The target is a glutaredoxin family protein.

Target sequence: MKERMETTKVPGENKKHRVLMYAISTCPWCKKAKKFLIDNNIEYEYIDIDLCDEEDQQKIRKDILMRGRQLIYPMIIIDEKIYSNPHEDELMAALES

Starting nanobody, numbered sequentially along the chain: EVQLVESGGGVVQPGGSLRLSCAASGFTLSKNDMYWYRQAAGIERELIASIKKNGKIYYVDSVKGRFTISRDNSENTMYLQMNSLRAEDTGLYYCTAAIASDTENGFILKDYWGQGTLVTVSS

Structure prediction before any mutation:
């Protein structure tokens, strides 16, 4: 199961939370969120869904929809809590709590 | 208004062929990722084929070599040519589109579904 879904890991000094981002590689909102996390030294990992094979894309989409969420990117999961394109203030608050 | 209308389903014997059509309106088919799903009775819908806006094509292993996805951009229509049909291909076939909107609230990807066209493979 671990071998089916590879993430890109981005190092950062702040390791307080487990942070996973579902992104679209060409999405400007996703690029802004990646830059924000890097600029604030947050360790995180991400998946650019559009670059995955079709089976992995469908698994991720199904997971999001089964959680009752719309497909709004970037989707940032912090310690199991889901944020759909959060504002920077909301994202910092979550990362500092 | 986005609409997807499937047609071409019917009853066919094993080994036979059918060609499904998906007529799209309210959006440009070639600018969006398009999919065929099927659903057998009592089972979840499964992805069987896709054609991406860049033309990249995917098939699930069970239909590779038997099914061919294509599109006609001048008719705004997607097709699924189904050859060498088997009993396990019986089901309701849906075309779908994943339509993107770049909004102030983020990048939103919304799925649209047709009503489905029934394919029955039986002797």

All structures and changes in binding here are computed, not measured.

## Design 1: K52N

Binder K52, in CDR2, forms a salt bridge with target E54 and a hydrogen bond to target Q57. Predicted effect on affinity of K52N: strongly detrimental. The variant has no reliable pose, and the starting design remains the baseline. Short, neutral asparagine probably cannot replace lysine's reach and charge.

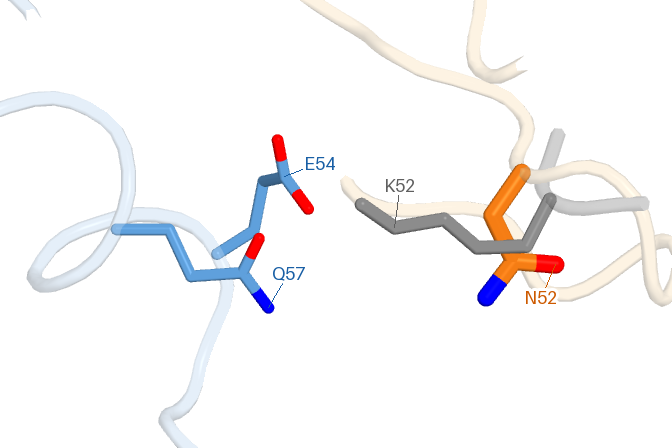
K52N beside target E54 and Q57, with the old side chain gray, the new one orange and target residues blue. The close-ups each come from a single predicted structure, whose polar contacts are dashed; the discussion ignores those that don't recur across predictions.

## Design 2: S50D and D102Y

Binder S50 (CDR2) hydrogen-bonds to target E54, and binder D102 (CDR3) to target W29. When S50D and D102Y are applied, binding should weaken. The bound arrangement is uncertain, and both are dropped. Aspartate may repel target E54, though the pair's effects cannot be separated.

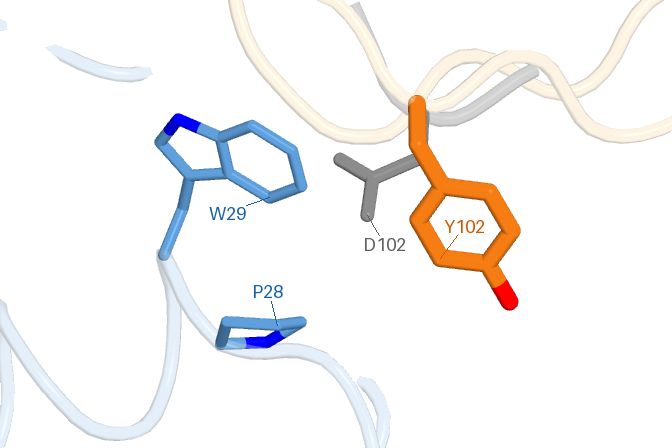
D102Y beside target P28 and W29.

## Design 3: Y58T

Binder Y58, in CDR2, lies against target E54 and E55, hydrogen-bonding to the latter. For the Y58T variant, we'd expect binding to be much weaker than the baseline's. No dependable complex emerges, and tyrosine stays. Threonine is probably too small to cover the two glutamates.

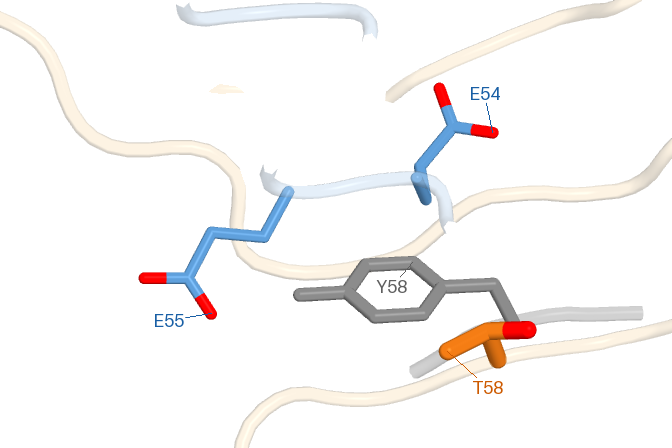
Y58T beside target E54 and E55.

## Design 4: F107Y

Binder F107, in CDR3, rests against target I24, C27 and Y73, and shares a backbone hydrogen bond with Y73. All told, the F107Y variant is predicted to bind far more strongly, and it becomes the baseline. Tyrosine makes the same contacts, so they do not explain the gain. Its hydroxyl may suit a partly exposed site.

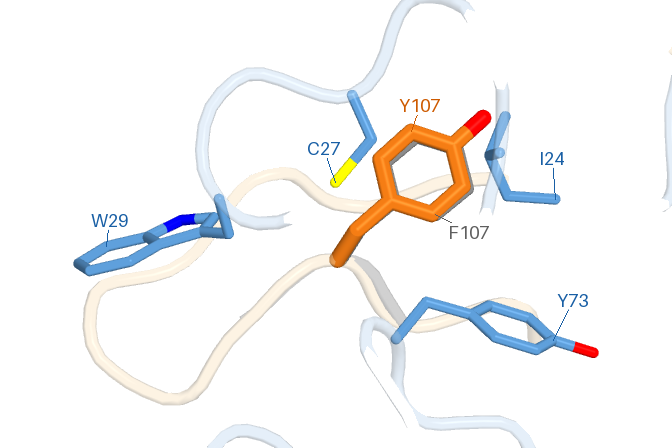
F107Y among target I24, C27, W29 and Y73.

## Design 5: Y35I and G106D

Binder Y35 (CDR1) grazes target E54 and Q58, while binder G106 (CDR3) skims target W29, I72, Y73 and N85. Given Y35I and G106D, the variant is expected to fall far short of the baseline in binding. It cannot be placed reliably, and neither mutation is kept. Losing the ring or crowding the glycine's position could each be responsible.

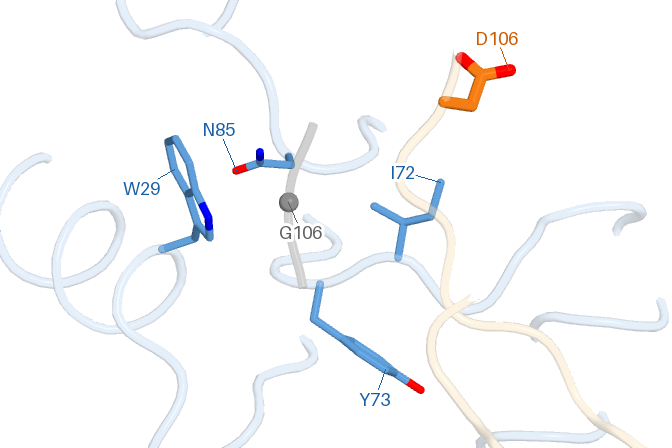
G106D laid onto the earlier design's pose, with target W29, I72, Y73 and N85.

## Design 6: Y58F

In the current baseline, binder Y58 still covers target E54 and E55, though without its earlier hydrogen bond. Predicted effect on affinity of Y58F: detrimental. Phenylalanine covers the same residues, leaving the loss unexplained by contacts. Tyrosine stays; considering Y58T too, this polar surface seems to favor a ring and hydroxyl together.

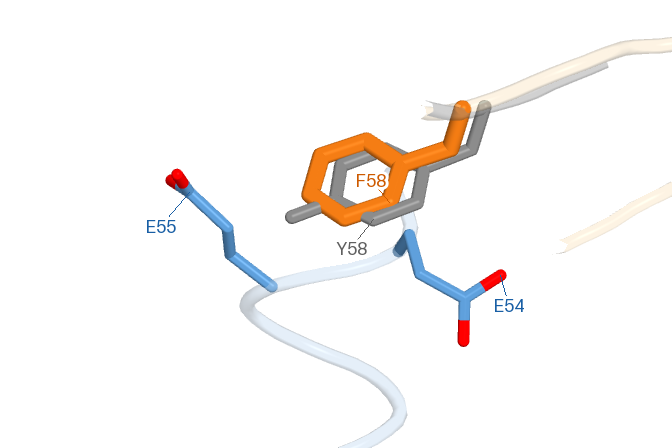
Y58F beside target E54 and E55.

## Design 7: Y35M and D102S

Binder Y35 brushes target E54 and Q58, and binder D102 now only grazes target P28 and W29. When Y35M and D102S are applied, binding should weaken sharply. No trustworthy pose results, and the baseline stands. As in design 5, the binder loses Y35, but a second mutation clouds the cause.

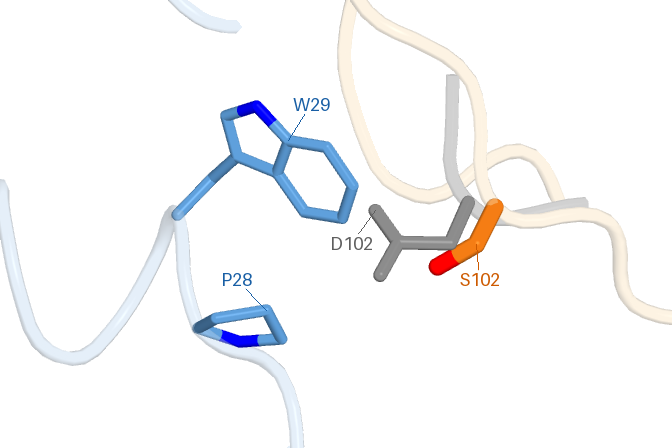
D102S beside target P28 and W29.

## Design 8: D102L

Binder D102 holds a charge at the edge of target P28 and W29, both helix residues. For the D102L variant, we'd expect binding to be stronger than the baseline's. Leucine settles against both rings, whose largely nonpolar surfaces probably suit it better than a carboxylate. D102L joins F107Y in the baseline.

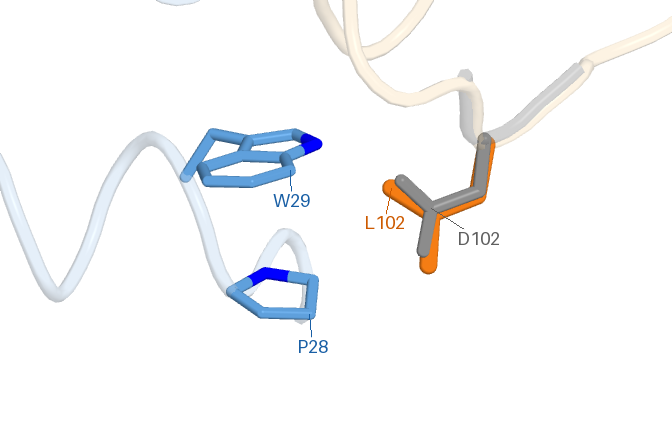
D102L beside target P28 and W29.

## Design 9: I108V and L109V

In CDR3, binder I108 leans on target I72. Binder L109 contacts target L71 and Y73, with a backbone hydrogen bond to L71. All told, the variant with I108V and L109V is predicted to bind more strongly, and both enter the baseline. The contacts are unchanged and offer no explanation. Valine favors an extended backbone, which may help this stretch align with the target loop.

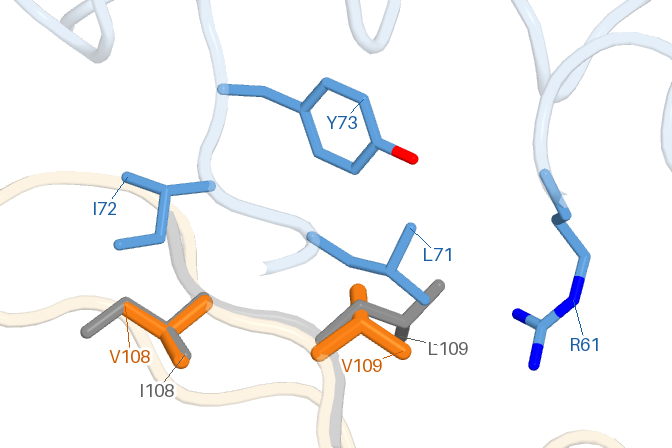
L109V and I108V with target R61, L71, I72 and Y73.

## Design 10: N105D and G106N

Binder N105, in CDR3, has a backbone hydrogen bond to target N85, and binder G106 lightly touches target W29, I72, Y73 and N85. Given N105D and G106N, the variant is expected to bind far less well than the baseline, so both are dropped.

The backbone bond survives, and binder N106 even packs against target I72 and hydrogen-bonds to target N85, so contacts do not explain the loss. The turn may need glycine's flexibility, or the added charge may be costly.

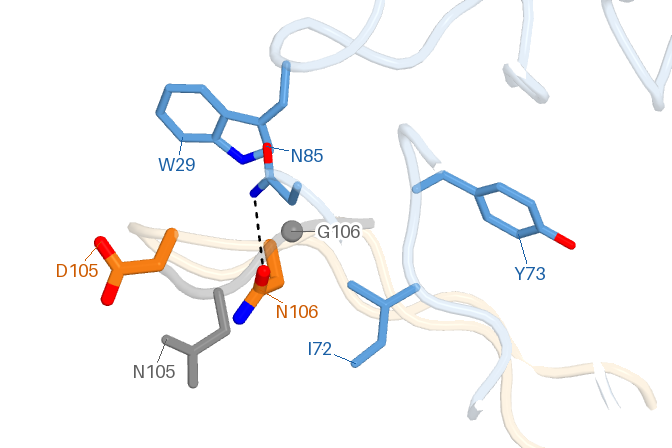
G106N and N105D with target W29, I72, Y73 and N85.

## Design 11: Y107I

Binder Y107 sits against target I24, C27 and Y73. Predicted effect on affinity of Y107I: detrimental. Isoleucine still reaches target I24 and C27 and keeps the backbone bond to Y73, but no longer packs against that residue. An aromatic ring probably spans the patch better, and tyrosine stays.

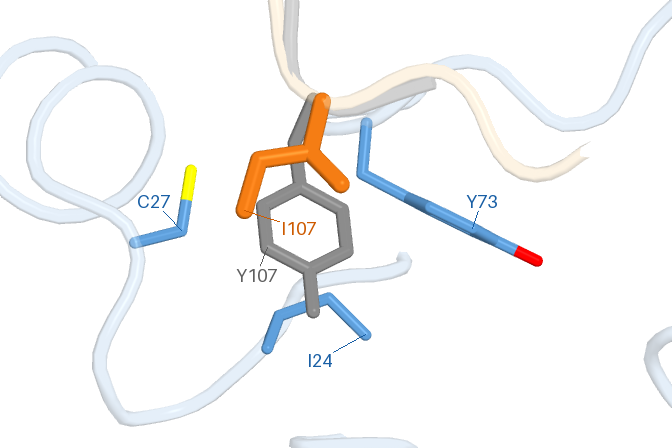
Y107I among target I24, C27 and Y73.

## Design 12: A100S

Binder A100, in CDR3, has no consistent contact with the target. When A100S is applied, binding should remain about the same. Serine makes no lasting contact either, which likely explains the tolerance. Elsewhere, binder Y58 loses its packing against target E55 at no evident cost. The baseline keeps alanine.

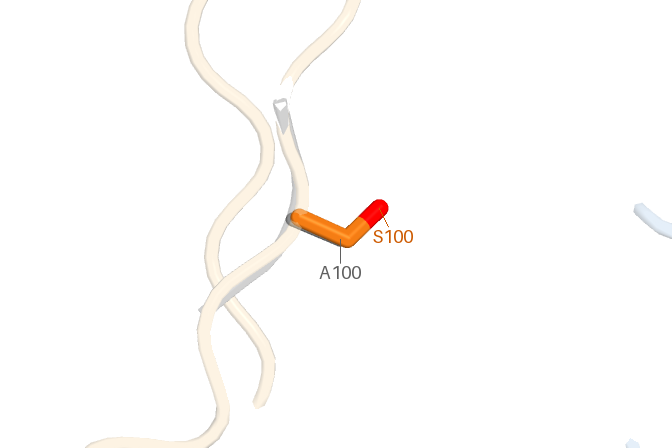
A100S, with no target residue close enough to draw.

## Design 13: V109I

Binder V109 contacts target L71 and Y73 and pairs with the L71 backbone. For the V109I variant, we'd expect binding on par with the baseline's. Isoleucine preserves these interactions, suggesting that either β-branched hydrophobic residue serves. Valine stays.

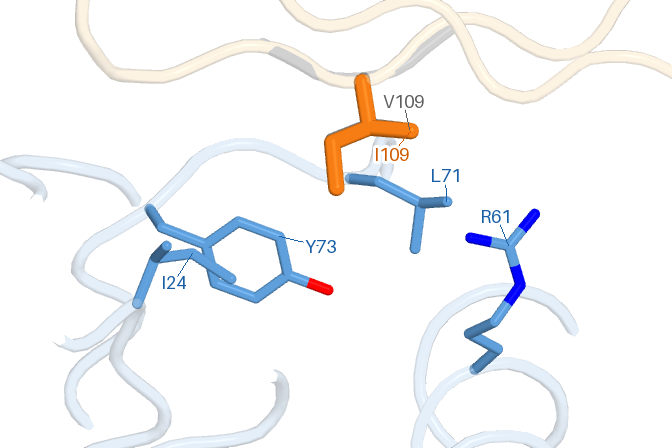
V109I with target I24, R61, L71 and Y73.

## Design 14: V108I

Binder V108 rests on target I72, and V108I restores the starting residue. All told, this variant is predicted to bind about as well as the baseline, which keeps valine. Isoleucine makes the same contact. Since the reversal is neutral, the gain in design 9 probably comes from L109V.

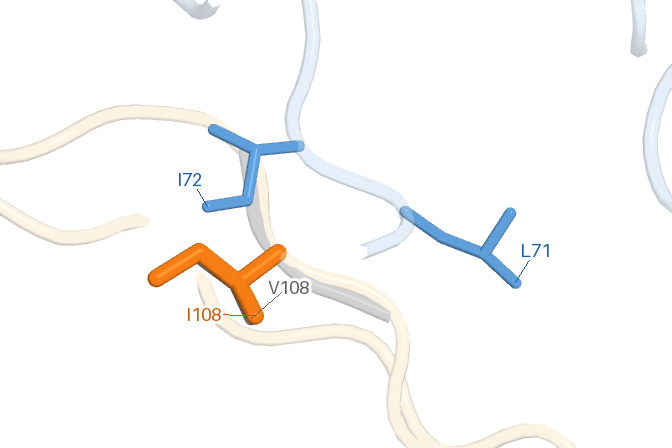
V108I beside target L71 and I72.

## Design 15: Y35V

Binder Y35 makes only glancing contact with target E54 and Q58. Given Y35V, the variant is expected to fall short of the baseline in binding. Valine has no persistent target contact and is not kept. Tyrosine may fill space or brace neighboring binder residues, which would also fit designs 5 and 7.

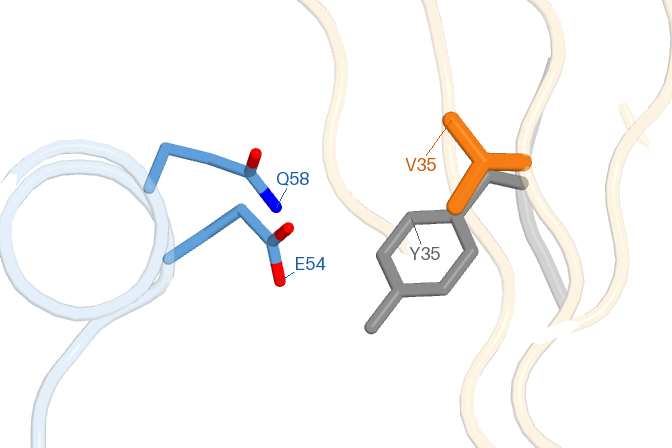
Y35V with target E54 and Q58.

## Design 16: Y107R

Binder Y107 covers target I24, C27 and Y73 while bonding to the Y73 backbone. Predicted effect on affinity of Y107R: severely detrimental. No convincing pose is found, and the baseline holds. Flexible, charged arginine is likely a poor match for this mostly nonpolar patch.

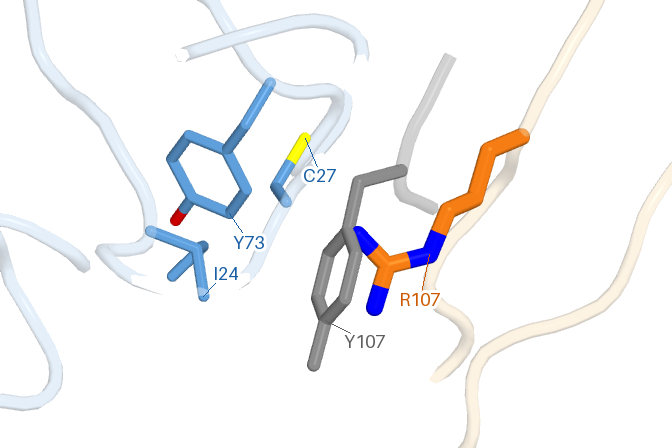
Y107R laid onto the earlier design's pose, with target I24, C27 and Y73.

## Design 17: N105H

Binder N105 meets target N85 through a backbone hydrogen bond. When N105H is applied, binding should persist essentially unchanged. Histidine retains the bond, which presumably depends little on this side chain. The baseline keeps asparagine.

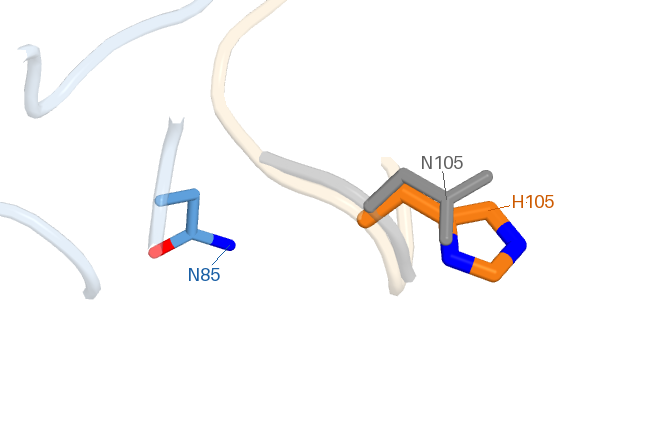
N105H beside target N85.

## Final design

The best overall is design 9, carrying F107Y, D102L, I108V and L109V. It is predicted to bind far more strongly than the start, and its interface is modelled with confidence.

Final sequence: EVQLVESGGGVVQPGGSLRLSCAASGFTLSKNDMYWYRQAAGIERELIASIKKNGKIYYVDSVKGRFTISRDNSENTMYLQMNSLRAEDTGLYYCTAAIASLTENGYVVKDYWGQGTLVTVSS

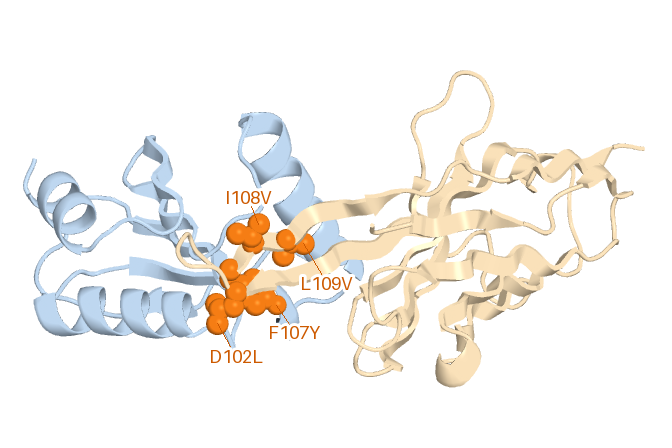
The final complex, with the target pale blue, the binder pale orange and side chains that differ from the start as orange spheres.

## What the predictions favor

Along the target's L71–Y73 loop, the predictions favor a CDR3 held by backbone hydrogen bonds and hydrophobic packing. Binder position 107 does best with tyrosine, ahead of phenylalanine, isoleucine and arginine. Positions 108 and 109 accept valine or isoleucine, with leucine apparently less suitable at 109. At binder position 102, nonpolar leucine is preferred to aspartate and rests on target P28 in the final model. Binder T103 and N105 add backbone hydrogen bonds to target W29 and N85, respectively.

At the target's acidic helix, the predictions favor binder K52 for its charge opposite target E54, and binder Y58 for its ring and hydroxyl. Binder S50 also hydrogen-bonds to target E54. Further modelled contacts, untested by mutation, link binder Y37 to target Q58, binder L47 to target E54 and Q58, and binder D111 to target R61 by a salt bridge.

The predictions argue against shrinking binder Y35 or Y58, replacing K52 with a short neutral residue, or putting arginine at 107. Keeping binder S50 and G106 also looks prudent, although each is changed only alongside another mutation.